# Editing a minibinder against a bacterial DUF3088 protein

The target was a bacterial protein containing DUF3088, a domain of unknown function, and the sequence used may cover only one domain of it. The binding site was a short helical stretch with its neighbouring loops and strands.

Target sequence: MRDTLYVLRPGFSDKGAVWFCPYSAQVIGLLTYYPRLRETLDVVELDFMKPRYPVATLLGEDHQSLPVLVLGAGSPSSAKDVHVEEAGGVRYVSKTIEILRYLAATRGLPAPH

Starting design, a helical minibinder of 83 residues: SRERLLRRYIRALIRAYKRGDEERIVRLLEEAARELGVSPLEALAALAMEFEEIRAKEPSEELERAWREISRILREYLARLAR

In silico complex, binder last:
């Protein structure tokens, strides 16, 4: 399994309006700046409504916030200023700024300022 | 097809859960991983994605509750493997 970036699909309905997730947009923005990053990971868009499969299955229902980067088996377990979490033997990064730091560090990209 | 394969395993998992057969649930994940040629974690992710397709078309609280418990059992198994 490669590193997999789960993001909220833009244009979701909530409270009678249509939205996008600004945090998901940030990690997609990194992919827009550096399109070859997509060659090193999978990107999966998920619907807003919970439960959010497969994230709820892999990490548990208490760890469904998006975006989330789920790490592959061979991926580094650490990077500067990144808290790599673990649930049920699955390693992941859940804070948006730390996802950006992790991808930048491990793929040789400029760090987020 | 991959879809048909994954649905077969989902049905078997639910039947094993209803019998209280946790050892069978774990064996089914391992069998799915072998048949798919992937790790047990990758197999669980694939099964979860296919379960979402089933849930989206035919919502069922009973089915979703069963899946939640199956998922818990499998996450605990995967956590033990990671130690």

The binder faced the site with its third and fourth helices, which lay across the target's P54 to L59 segment and the nearby Y53. Each variant was built on the best design so far, the current lead, and compared with it. All structures and rankings here came from a computer's prediction of the interface, and none was measured.

## 1. L44E

The first variant, L44E, ranked far worse than the starting design. The binder's L44, on helix 3, had rested against the target's T57 and L58. With glutamate there, the prediction could not settle on a binding arrangement. Burying a charge is costly without a partner to compensate, which probably explained the drop. The starting design remained the current lead.

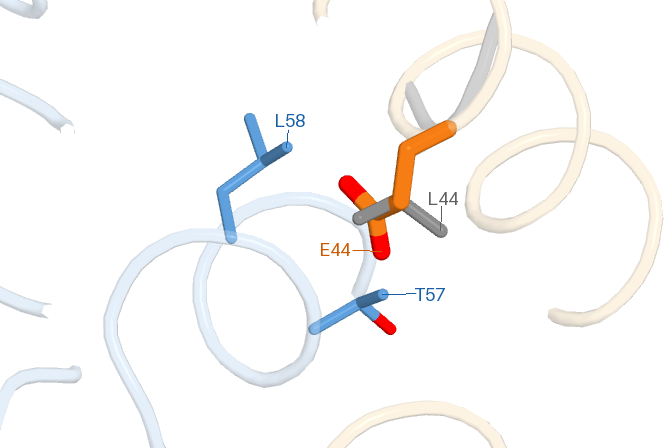
L44E overlaid on the earlier design's pose near T57 and L58, with the old side chain in gray, the new one in orange and target residues in blue. Here and below, any dashes link polar atoms that lie close in one sampled model; the text counts only contacts that most of the models share.

## 2. A56K

With A56K, the design ranked better. The binder's A56, further along helix 3, had made no consistent contact, whereas lysine reached the target's D47 and formed a salt bridge. A long, positive side chain was a natural match for that acidic loop residue, and the pairing was the likely source of the gain. This variant became the current lead.

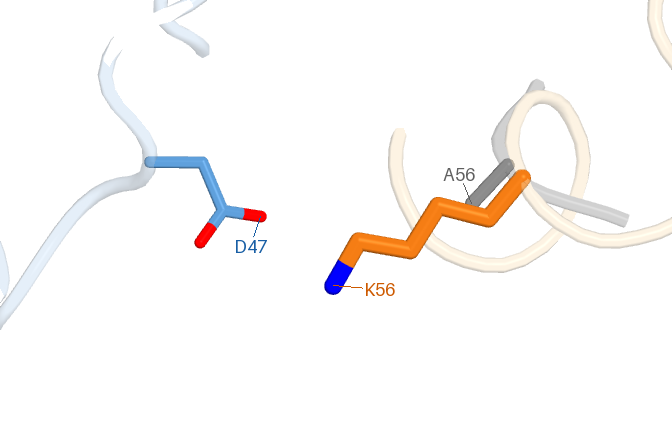
A56K beside the target's D47.

## 3. R19A

R19A left the ranking about the same. This position lay on the binder's first helix, where neither arginine nor alanine engaged the target in a lasting way, so there was apparently little to lose or gain. The edit was not kept.

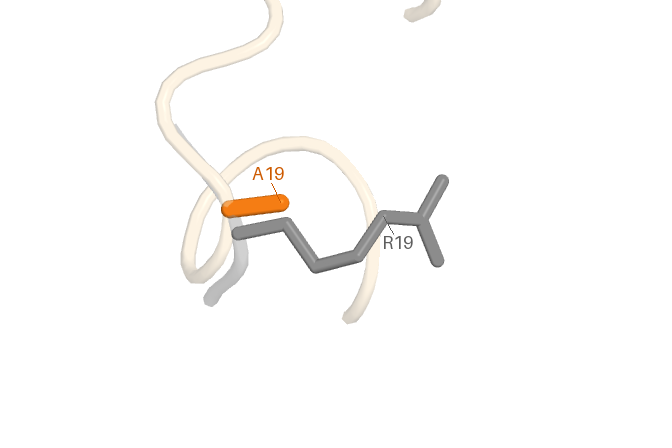
R19A, with no target residue near enough to be drawn.

## 4. R55S

The R55S variant ranked about level with the current lead. On helix 3, the binder's R55 had hydrogen-bonded to the backbone of the target's P51 and leaned on both P51 and Y53. Serine gave all this up, although a close approach of like charges, between the binder's E52 and the target's D47, also disappeared. Either the changes offset each other or the arginine contributed less than its contacts suggested. The current lead kept R55.

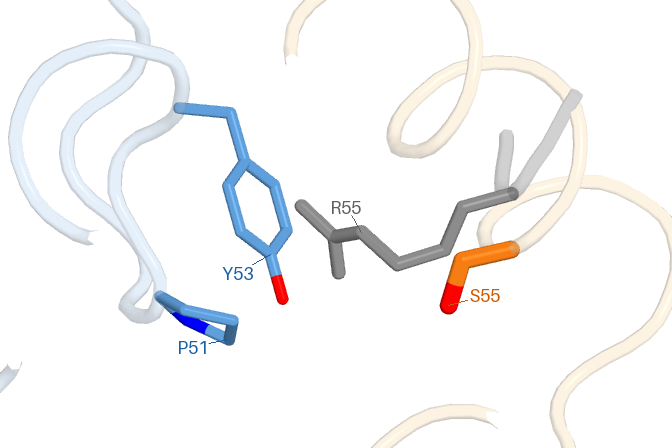
R55S near the target's P51 and Y53.

## 5. S71T

S71T ranked far worse. Both serine and threonine at this helix 4 position touched the target's T57, but elsewhere the binder's E64 lost its hydrogen bond to the target's Y53. Threonine adds a methyl group close to the backbone and is less at home in helices, so it may have disturbed a tight fit. The contacts alone did not explain so large a fall. Serine stayed.

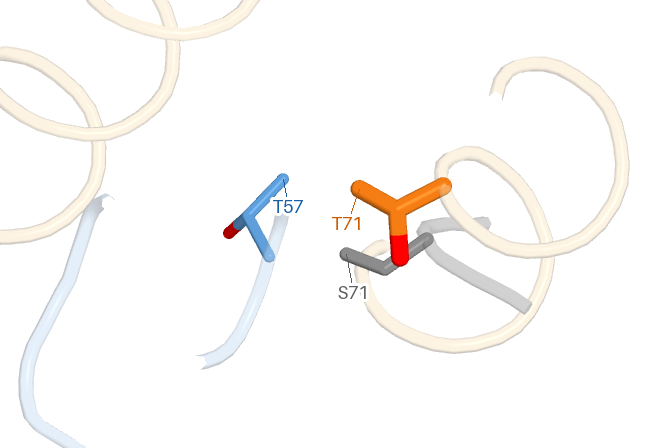
S71T next to the target's T57.

## 6. E52F and R55E

Together, E52F and R55E produced a design that ranked much the same. The binder's E52 had touched the target's Y53 while sitting close to the similarly charged D47. Phenylalanine removed that repulsion and spread across the target's L46, D47, M49, R52, Y53 and P54. Glutamate at binder position 55 still touched Y53 but lost hold of P51.

Elsewhere, the binder's own M49 reached the target's L46, its A48 left P54, and its E64 stopped hydrogen-bonding to Y53. Gains and losses may have cancelled, though the edits could not be judged separately. Neither was carried forward.

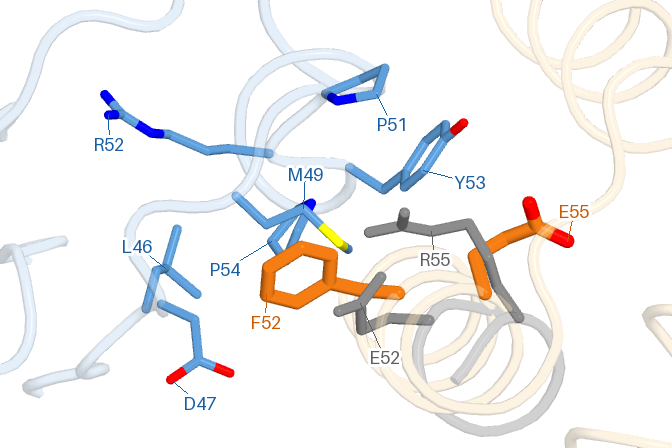
E52F and R55E among the target's L46, D47, M49, P51, R52, Y53 and P54.

## 7. E64D

The design ranked worse after E64D. The binder's E64, on helix 4, had lain against the target's Y53 and hydrogen-bonded to it, while aspartate only grazed the tyrosine. The two acids carry the same charge but differ by a methylene group, so reach appeared to matter here. The current lead retained glutamate.

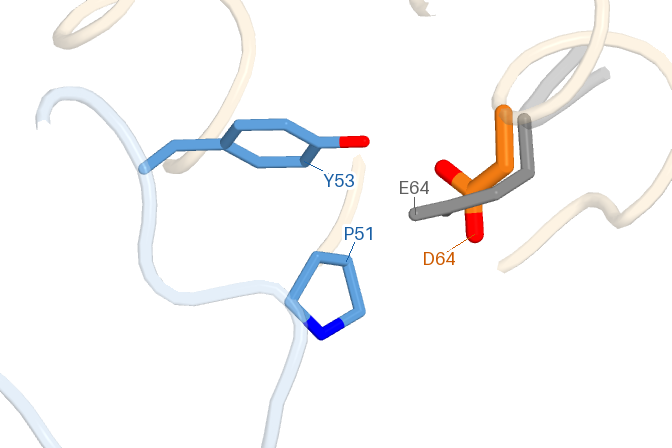
E64D near the target's P51 and Y53.

## 8. A48D

A48D sent the design far down the ranking. The binder's A48 had nestled between helix 3 and the target's P54 and T57, and with aspartate the complex could no longer be modelled reliably. The new side chain was both larger and charged, so crowding and the cost of shedding water were each plausible causes. The edit was dropped.

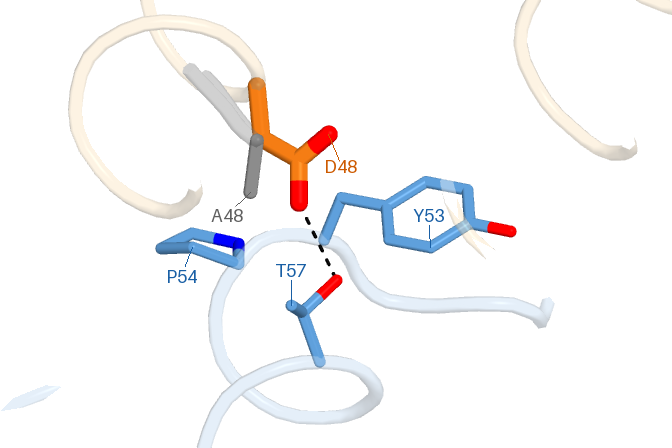
A48D with the target's Y53, P54 and T57.

## 9. L41R

Next came L41R, which ranked worse. Near the start of helix 3, the binder's L41 had touched the target's M1 and V90. Arginine kept both contacts, but the hydrogen bond from the binder's E64 to the target's Y53 was lost. The hydrocarbon part of arginine can stand in for leucine to a degree, yet its charged tip was probably a poor match for these nonpolar neighbours. Leucine stayed in the current lead.

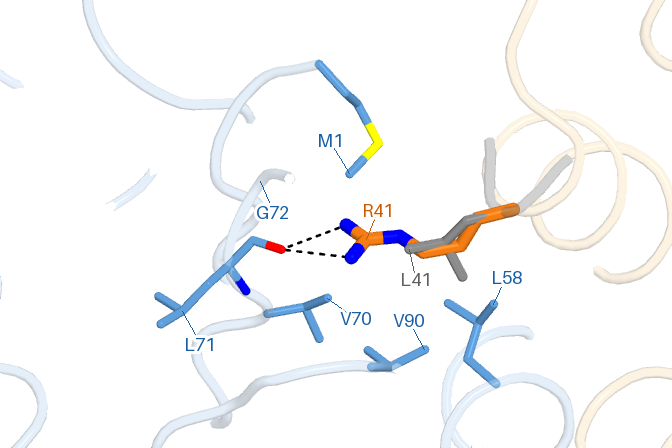
L41R surrounded by the target's M1, L58, V70, L71, G72 and V90.

## 10. S39D

The S39D variant ranked far better. In the loop leading into helix 3, the binder's S39 had had no regular partner on the target. Aspartate settled against the target's M1 and hydrogen-bonded to its backbone. A carboxylate is a good hydrogen-bond acceptor, and this one plausibly anchored the edge of the interface. Because M1 began the modelled chain, a positive amino terminus may also have helped, which might not hold in a longer protein. The current lead now carried S39D and A56K.

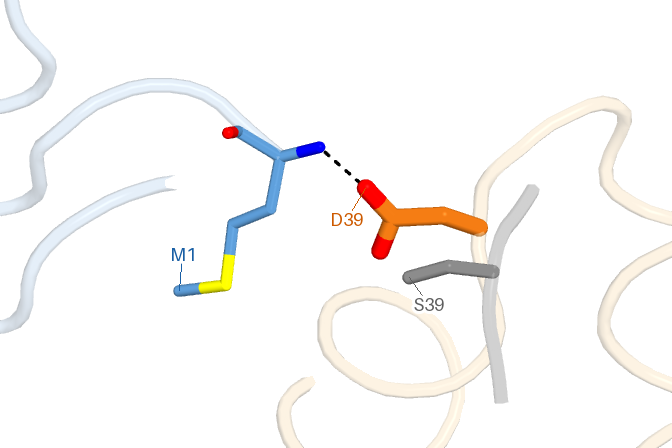
S39D beside the target's M1.

## 11. E52D and L74A

Combining E52D with L74A gave a design that ranked better. Aspartate at binder position 52 still touched the target's Y53, but no longer brought its charge close to D47. At position 74 on helix 4, neither leucine nor alanine made steady contact. The binder's L41 also picked up the target's L58, while its W67 lost some packing against T57.

Less repulsion was one possible explanation, although variants 4 and 6 had also removed that charge conflict without a net gain. L74A might instead have shifted how the helices sat. Neither edit could be credited alone, and both entered the current lead.

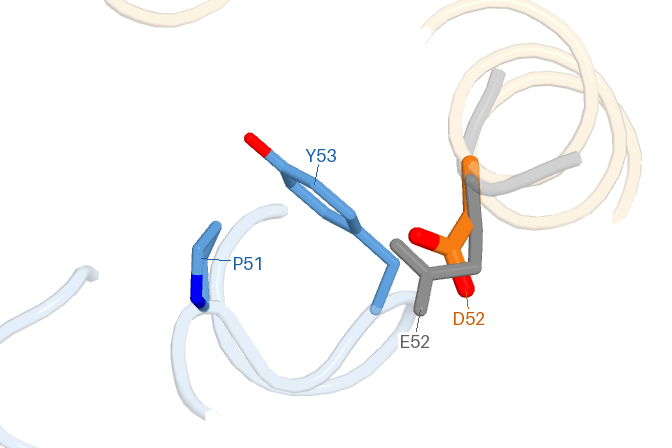
E52D near the target's P51 and Y53.

## 12. A48M

With A48M, the design ranked far worse. Methionine kept alanine's contacts with the target's P54 and T57 and added Y53, and the binder's M49 reached the target's V44. However, helix 4 loosened: E64 and W67 lost their hydrogen bonds to the target's Y53 and T57, and R75 slipped off L58. Like charges also drew together, the binder's D52 with the target's D47 and the binder's K56 with the target's R9.

Since an acid and a nonpolar residue had both fared badly here, limited space was the simplest inference. Alanine was retained.

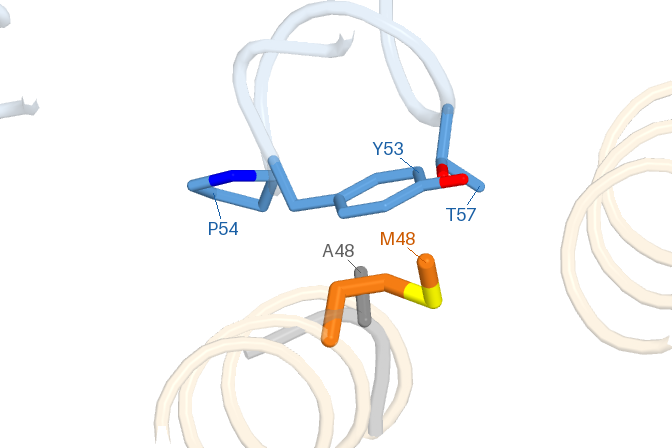
A48M against the target's Y53, P54 and T57.

## 13. D39S and M49Q

The pairing of D39S and M49Q ranked far worse. Returning binder position 39 to serine removed its hydrogen bond and packing with the target's M1. On helix 3, glutamine touched the target's P54 as methionine had, though the binder's A45 lost contact with that proline. Variant 10 made the loss of aspartate the likelier cause, but a contribution from M49Q could not be excluded. The current lead was unchanged.

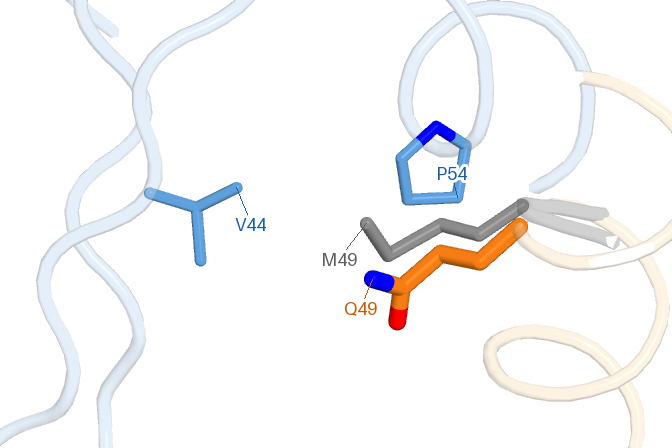
M49Q near the target's V44 and P54.

## 14. K56R

K56R made no real difference to the ranking. Arginine on the binder formed a salt bridge with the target's D47 just as lysine had, suggesting that either long, positive side chain could serve. Lysine was kept.

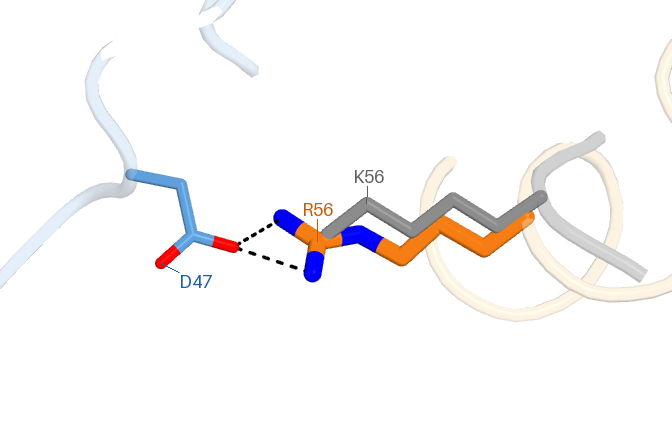
K56R beside the target's D47.

## 15. A48M and R68E

A variant carrying A48M and R68E ranked far worse. Previously, the binder's A48 had fitted against the target's P54 and T57, and its R68, on helix 4, had formed a salt bridge with the target's E61. Now no dependable arrangement emerged. Facing E61 with another acid could have added repulsion, but A48M had already caused a large drop alone, so the effect of R68E remained unknown. Both edits were discarded.

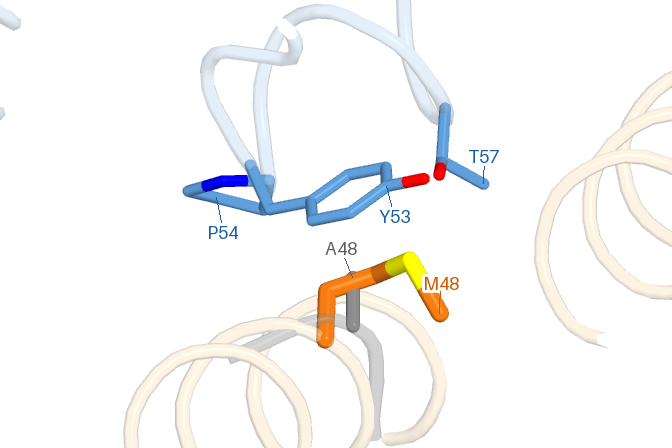
A48M with the target's Y53, P54 and T57.

## 16. L41F

L41F ranked worse than the current lead. The binder's leucine had been touching the target's M1, L58 and V90. Phenylalanine kept V90 and reached G89 but left M1 and L58, and the binder's D39 also lost its packing on M1. Along with L41R, this suggested that the spot preferred leucine's size and shape, and that being nonpolar was not enough. The edit was not adopted.

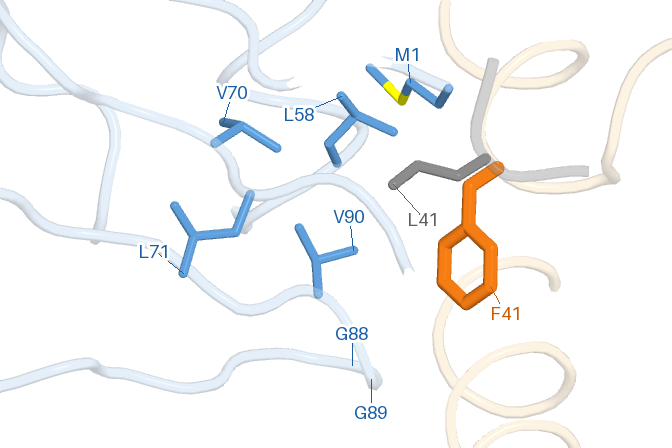
L41F among the target's M1, L58, V70, L71, G88, G89 and V90.

## 17. M49N

The ranking held about steady with M49N. Asparagine, like methionine, touched the target's P54. The binder's W67 regained packing on the target's T57, and its R75 reached A87 and made a backbone hydrogen bond with G89. In exchange, its L41 left L58, R55 lost its hydrogen bond to P51, and K56 parted from D47. These shifts may have balanced out, and a polar side chain was evidently tolerated here. The current lead kept methionine.

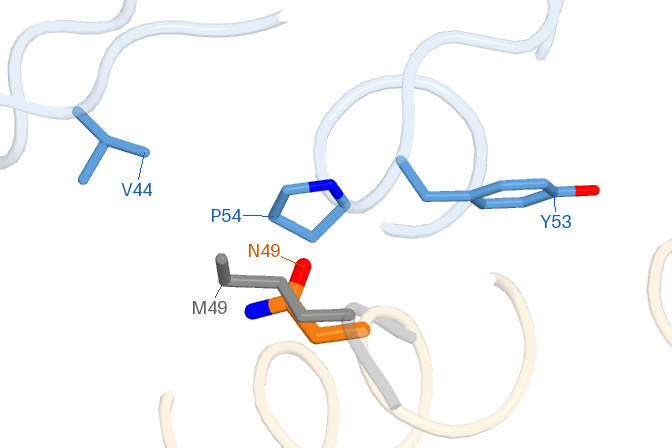
M49N near the target's V44, Y53 and P54.

## What this target wants from a binder

The best design was variant 11, carrying S39D, E52D, A56K and L74A. It ranked far better than the start, and its interface was predicted with confidence.

Final sequence: SRERLLRRYIRALIRAYKRGDEERIVRLLEEAARELGVDPLEALAALAMEFDEIRKKEPSEELERAWREISRIAREYLARLAR

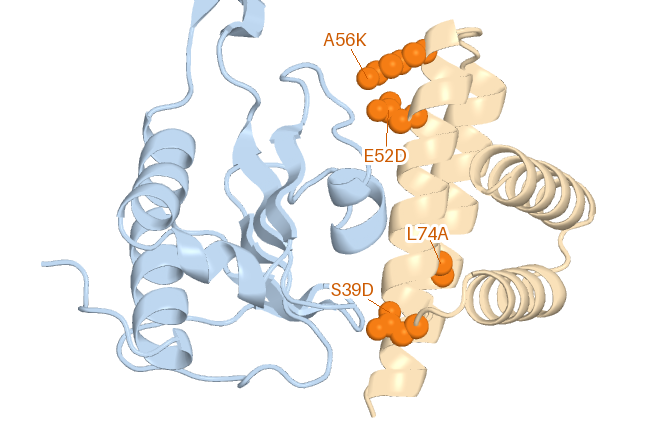
The final complex, with the target in pale blue, the binder in pale orange and side chains that differ from the start as orange spheres.

The predictions favored a close fit against the target's P54, T57 and L58, with leucine at binder position 44, a small alanine at 48 and serine at 71. Leucine also suited position 41, between the target's M1, L58 and V90. The binder's F51 and W67 lay on Y53, and its R75 bonded to the backbone of T57, but none of these was tested by an edit.

Around that centre, the predictions favored well-placed charges: aspartate at 39 for the backbone of the target's M1, lysine or arginine at 56 for D47, and a glutamate at 64 long enough to reach Y53. E52D and L74A were supported only as a pair, while positions 19, 49 and 55 each tolerated a substitution.

The changes to avoid, on these predictions, were acids at 44 or 48, extra bulk at 48 or 71, arginine or phenylalanine at 41, and a shorter acid at 64.